A binder for this site on the DUF4160 domain-containing protein from Gammaproteobacteria had to cover aromatic rings while accommodating the positive and negative charges beside them. Rings suit nonpolar neighbors, but charges are costly to bury without a polar partner.

Target sequence: MPVISRFYGILIAMYFNDHNPPHFHAKYSGYEALFAFDGTILEGELPKRAATFVQEWIGMHKSELEENWRRAKAGEPLNYIAPLE

Starting minibinder, 94 residues: SAYEKLVKEFGKEKVEEAIKEAQKKTGKEEFTEEEKREIYAMAYILLRKLRAKGLKTEEEAEALAEELFGEGPSEPGAEIFLYFLHFFKFLVFQ

Backbone model:
Amino acid sequence: MPVISRFYGILIAMYFNDHNPPHFHAKYSGYEALFAFDGTILEGELPKRAATFVQEWIGMHKSELEENWRRAKAGEPLNYIAPLE
Amino acid sequence: SAYEKLVKEFGKEKVEEAIKEAQKKTGKEEFTEEEKREIYAMAYILLRKLRAKGLKTEEEAEALAEELFGEGPSEPGAEIFLYFLHFFKFLVFQ
Repeated sequence: MPVISRFYGILIAMYFNDHNPPHFHAKYSGYEALFAFDGTILEGELPKRAATFVQEWIGMHKSELEENWRRAKAGEPLNYIAPLE
Repeated sequence: SAYEKLVKEFGKEKVEEAIKEAQKKTGKEEFTEEEKREIYAMAYILLRKLRAKGLKTEEEAEALAEELFGEGPSEPGAEIFLYFLHFFKFLVFQ
């Protein structure tokens, strides 16, 4: 699993050559959700606290997420993104 | 960091007192450093959103906190929400 960040028990992963639209996977305590880079949950669910943290984190790192998506489609190594602090 | 922003706004002593108050109110002996970082993050997020919405009362803060972070009693993170809520109420309203 290509982990690109981790904070407060939440794993953030972006898979190579995944389906559009651009998204990442967030995993927390047996839950999993797919997030678009505007914070929309495309699929799945997380508990409220985890979803709020992920959405706050997206707002801080949108350009880094977009670059990682480009890299993932191109087969390039992904950058680790700073956790929510 | 959220900690640094809270300290800048409320002072280090008040932030430490709020941690101790949350421990006292919930019976928690000590928070881990990770738990404290999470409490601070939740508090700073709530503070920012209250200000953006022009909300100021303790009742309004509790309602928004529940909306943003509220968990059912059996959900993961139910305990940290309670710690955070006692922390926030002391820090901001006491």

Nothing here was measured; every structure and outcome was a computed prediction.

The target offered a helix bearing K48, R49, T52, F53 and E56, with Y8 on a nearby loop. The binder met it mainly through helices 3 and 4 and the loop after them. Each mutant was built on and compared with the parent sequence, meaning the best design so far.

## Mutant 1: M42L

In binder helix 3, M42 lay against the target's R49 and F53. With leucine there, the mutant was predicted to bind far worse. L42 reached the same partners, but binder L68 stopped packing against target T52. A shorter, branched side chain may have fitted less well than flexible methionine.

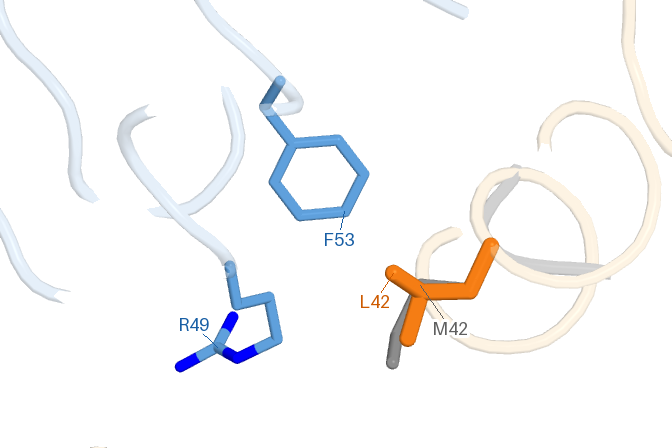
M42L beside target R49 and F53, with the old side chain gray, the new one orange and target residues blue. These views use one predicted model apiece and draw its polar contacts as dashes; only those that persist from model to model count as bonds in the text.

## Mutant 2: A41L, L68Y, F69A

The binder's A41 touched target Y8, while in helix 4, L68 met target T52 and F69 covered R49 and T52. Predicted binding was far worse after these mutations. L41 reached further, to F53 and L84, and Y68 kept the T52 contacts, but A69 only grazed the target. Losing the phenyl ring plausibly left a gap, though that mutation was not tested alone.

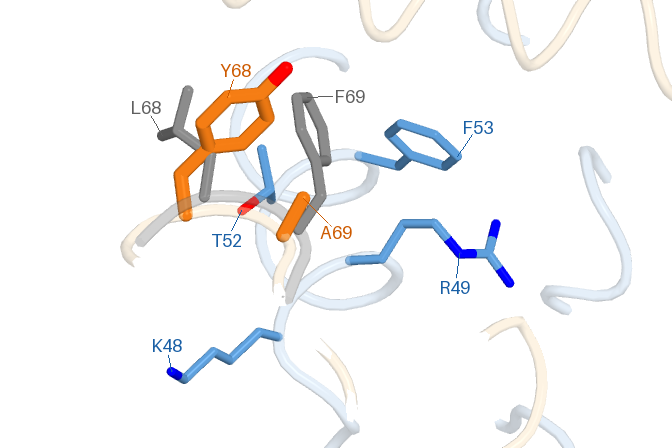
L68Y and F69A with target K48, R49, T52 and F53.

## Mutant 3: A2S, F69W, G70S

Binder A2 shared a backbone hydrogen bond with target E85, F69 rested on R49 and T52, and G70 skimmed the target's K48. This mutant was predicted to bind worse. Both serines added hydrogen bonds and W69 also reached F53, so the contacts did not explain the decline.

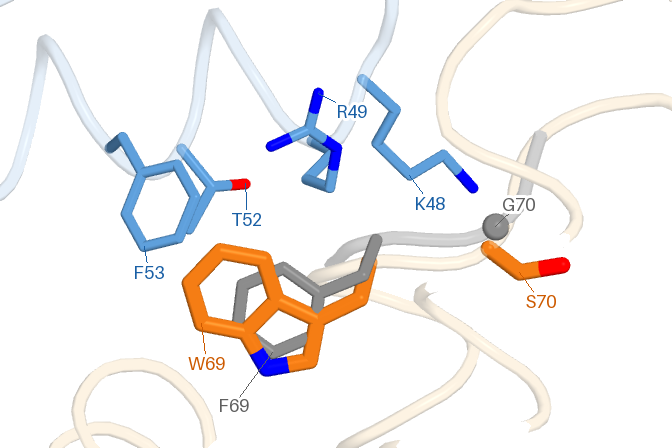
F69W and G70S near target K48, R49, T52 and F53.

## Mutant 4: R37I, G70L, G77N

The backbone of binder R37 hydrogen-bonded to target Y8. Of the loop glycines, G70 brushed target K48, and G77 brushed Y28 and R49. Replacing all three made predicted binding far worse. I37 leaned on Y8 and the N77 backbone bonded to R49, but binder E71 and E75 lost their hydrogen bonds to the R49 backbone and Y31. Glycine permits unusual backbone angles, which this loop may have needed.

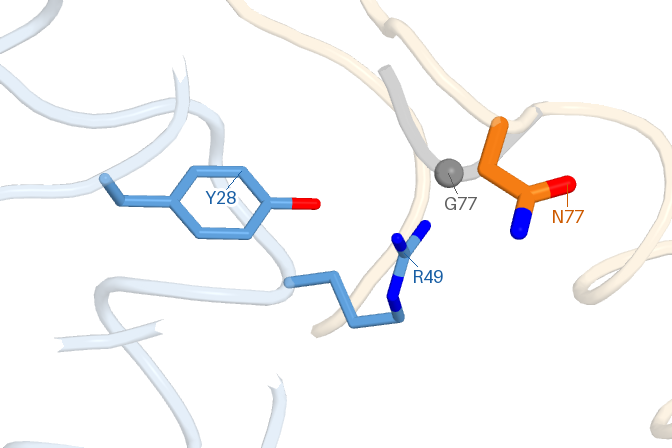
G77N with target Y28 and R49.

## Mutant 5: R37M

Binder R37, with its backbone bond to target Y8, was changed alone to methionine. The mutant was predicted to bind about as well as the parent sequence and was not kept. The bond persisted, presumably because it did not depend on the side chain.

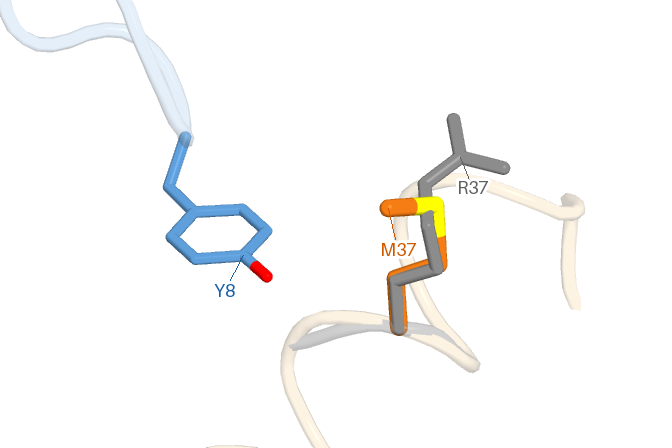
R37M next to target Y8.

## Mutant 6: A2E, R48K, E71L

Binder A2 bonded to target E85, and binder R48 formed a salt bridge with E56. In the binder's loop, E71 held target R49 by both its charge and its backbone. The mutant was predicted to bind far worse and could not be placed reliably on the target. Leucine can make neither of E71's polar interactions, a possible cause that could not be separated from the other mutations.

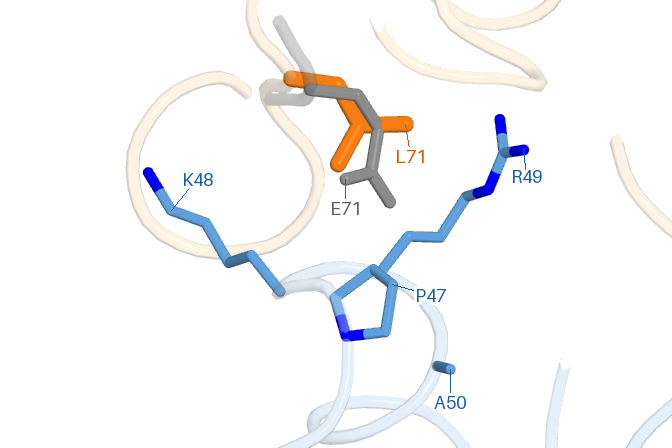
E71L with target P47, K48, R49 and A50.

## Mutant 7: A41L, E71D, E75D

In the binder, A41 touched target Y8, E71 engaged R49, and E75 hydrogen-bonded to Y31. This combination was predicted to bind better and became the parent sequence.

L41 spanned target Y8, F53 and L84. D71 gave up the salt bridge but settled against target P47 and K48, bonding to the backbone of K48 and R49. The binder's G70 backbone also bonded to that lysine, while D75 lost the Y31 bond. Fuller nonpolar packing and a closer-fitting loop could each have helped. A41L had also been in mutant 2, a reminder that a combination's result is no verdict on each member.

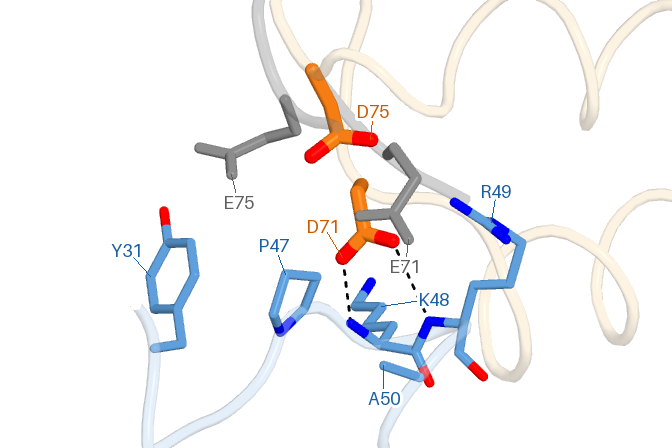
E71D and E75D with target Y31, P47, K48, R49 and A50.

## Mutant 8: E38Q

E38, in binder helix 3, lay against target Y8 and F53 and formed a salt bridge with R49. The glutamine mutant was predicted to bind better and was carried forward. Q38 kept both ring contacts and hydrogen-bonded to R49. A neutral amide probably cost less to bury beside the rings while still giving the arginine a partner.

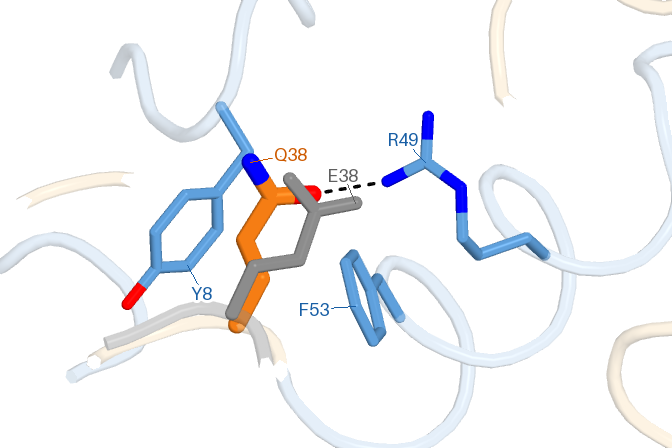
E38Q among target Y8, R49 and F53.

## Mutant 9: Q38K, F69Y, P76N

Binder Q38 linked target Y8, F53 and R49, F69 covered R49 and T52, and P76 lightly touched Y28 and S29. Modelled binding became far worse. K38 lost F53 and put a positive charge close to R49, suggesting repulsion. Y69 kept its partners and N76 made no lasting contact, but either could have contributed.

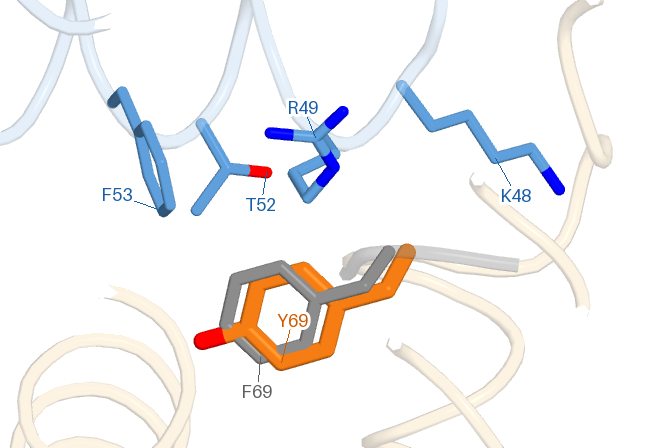
F69Y with target K48, R49, T52 and F53.

## Mutant 10: Q38H, M42Q, G70Q

The binder's Q38 and M42 both contacted target R49 and F53, and its G70 backbone bonded to target K48. The mutant was predicted to bind far worse. H38 still bonded to R49 but left F53, while Q42 and Q70 retained their predecessors' contacts. A polar amide at 42 may have suited the ring poorly, and losing glycine may have strained the loop.

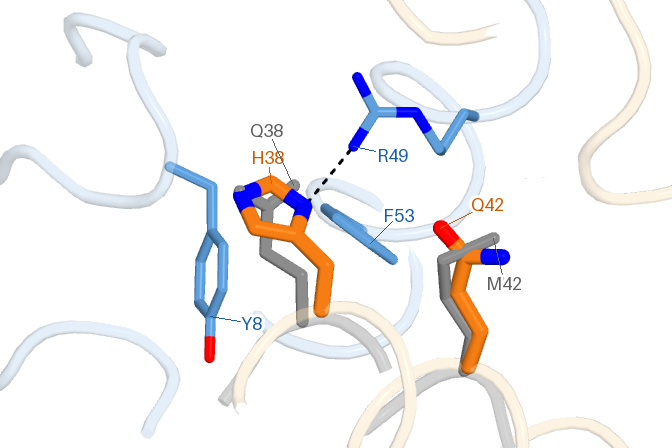
Q38H and M42Q beside target Y8, R49 and F53.

## Mutant 11: M42W, L68Q, G77L

Binder M42 sat on target R49 and F53, L68 sat on T52, and G77 grazed Y28 and R49. With these three replaced, predicted binding was far worse. No dependable arrangement of the complex emerged, so crowding by the bulky tryptophan was only a guess at the cause.

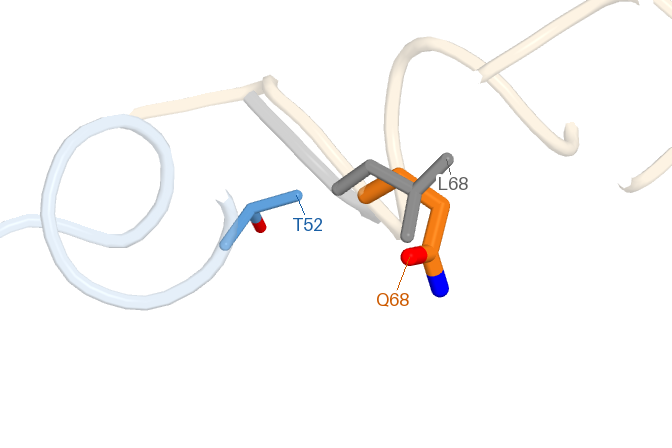
L68Q next to target T52.

## Mutant 12: E34F, D71N, I80V

In the parent sequence, E34 touched target Y8, D71 gripped the target from P47 to R49, and I80 just reached R49. This mutant was predicted to bind worse. F34 stayed on Y8, but N71 and V80 had no stable contacts, and binder G70 lost its bond. New interactions from binder D75, including a salt bridge to R49, did not compensate. The charge on D71 may have helped anchor the loop, since carboxylates suit the exposed backbone at the start of a helix.

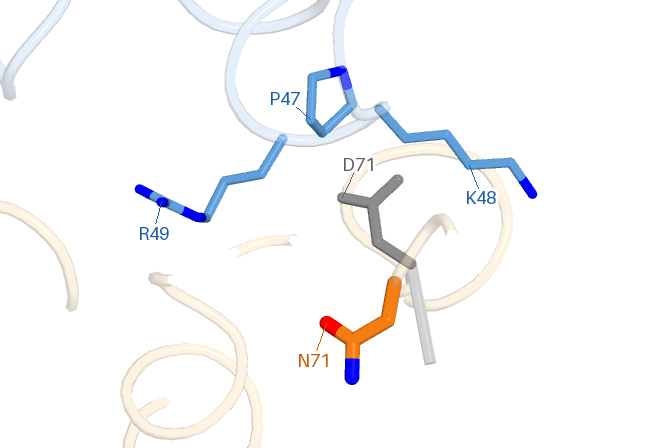
D71N with target P47, K48 and R49.

## Mutant 13: E34K, L68N, I80M

Binder E34 rested against target Y8 and L68 against T52, with I80 at the fringe of R49. The prediction was for worse binding. K34 let go of Y8, N68 kept the backbone bond to T52 without the packing, and M80 remained peripheral. Either loss of packing could have been responsible.

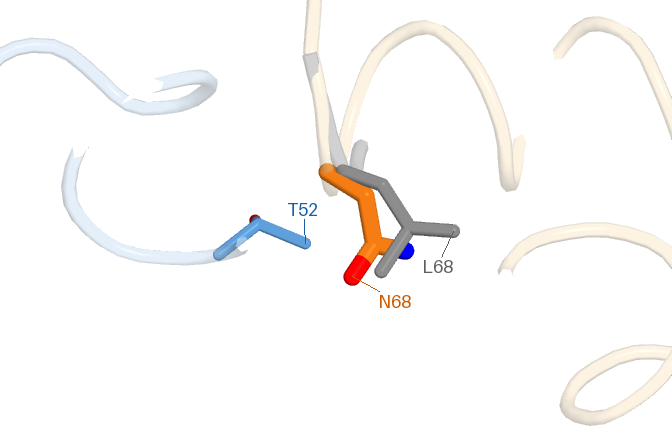
L68N beside target T52.

## Mutant 14: R37M, R48K, K89P

The binder's R37 now lay against target Y8, its R48 paired with E56, and K89 in helix 5 had no regular target partner. The mutant was predicted to bind better and became the parent sequence.

M37 and binder K48 preserved the old contacts, and P89 stayed off the interface. Elsewhere, binder S1 and A2 engaged target E85, and D75 settled on P47. R37M had been neutral in an earlier background, and the benefit may have come from a subtle repositioning that could not be assigned to one mutation.

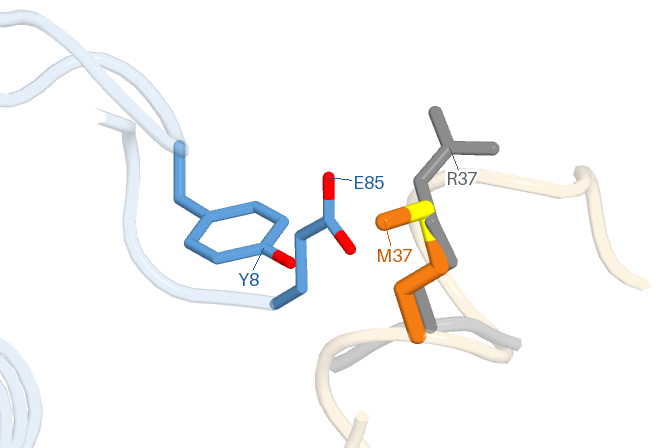
R37M with target Y8 and E85.

## Mutant 15: S1A, K48N, L68I

Binder S1 touched target E85, binder K48 paired with E56, and L68 held T52 through packing and a backbone bond. This mutant was predicted to bind far worse. The binder shifted, A1 and N48 lost their partners, I68 hardly reached T52, and binder E34 and M37 left Y8. Asparagine lacks lysine's reach and charge, and isoleucine branches nearer the backbone than leucine, so either might have unseated the helices.

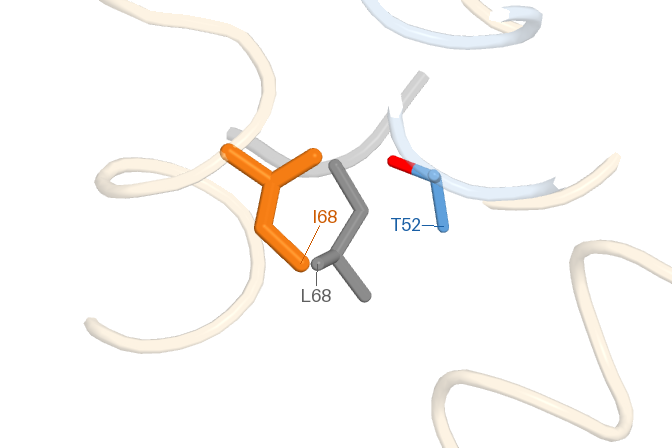
L68I near target T52.

## Mutant 16: E67M, G70P, P76Y

Binder E67 skimmed target K48, the G70 backbone bonded to that lysine, and P76 rested on S29. Computed binding was far worse, and the binder's placement was too uncertain to read contacts. Adding one rigid proline and removing another may have reshaped the loop.

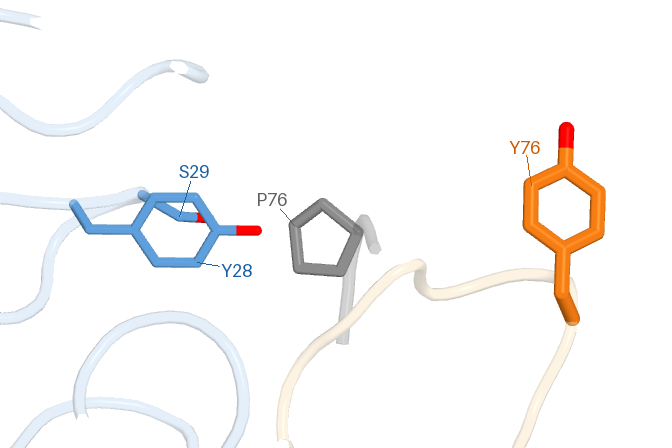
P76Y near target Y28 and S29, with the mutant overlaid on the parent sequence's pose.

## Mutant 17: G70K

Binder G70, whose backbone bonded to target K48, was changed alone to lysine. The mutant was predicted to bind far worse, with no trustworthy placement. Lysine might have been repelled by the target's K48 and R49, but lost backbone freedom would also fit the declines in mutants carrying serine, leucine, glutamine or proline here.

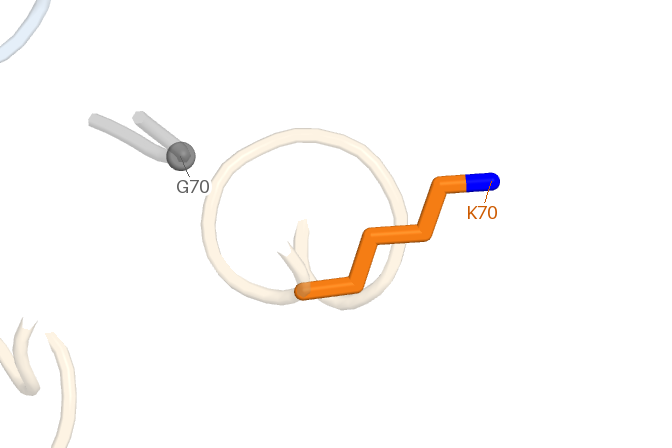
G70K, with the mutant overlaid on the parent sequence's pose.

## What the predictions favored

Mutant 14 was the best design overall and was predicted to bind far better than the start. It carried R37M, E38Q, A41L, R48K, E71D, E75D and K89P.

Final sequence: SAYEKLVKEFGKEKVEEAIKEAQKKTGKEEFTEEEKMQIYLMAYILLKKLRAKGLKTEEEAEALAEELFGDGPSDPGAEIFLYFLHFFPFLVFQ

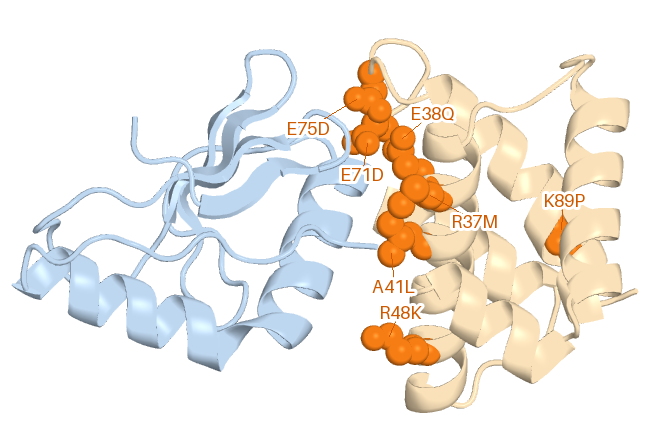
The final complex, with the target pale blue, the binder pale orange and side chains that differ from the start as orange spheres.

On binder helix 3, the predictions favored nonpolar cover for the target's Y8 and F53, supplied by L41, M42 and I45. Position 38 did best with neutral glutamine, which touched both rings and bonded to target R49; this was the only gain traced to a single mutation. A long, positive side chain at binder position 48 paired with target E56.

On helix 4, they favored L68 and F69 against the target's T52 and R49. In the following loop, they favored glycine at 70 and a short carboxylate at 71 to meet the target's backbone.

The clearest things to avoid, each tested alone, were leucine at 42 and lysine at 70. Combined mutants also argued, less directly, against other replacements of G70, a positive charge at 38, an uncharged residue at 48 or 71, and changes to L68 or F69. Added contacts and salt bridges did not by themselves ensure better predicted binding.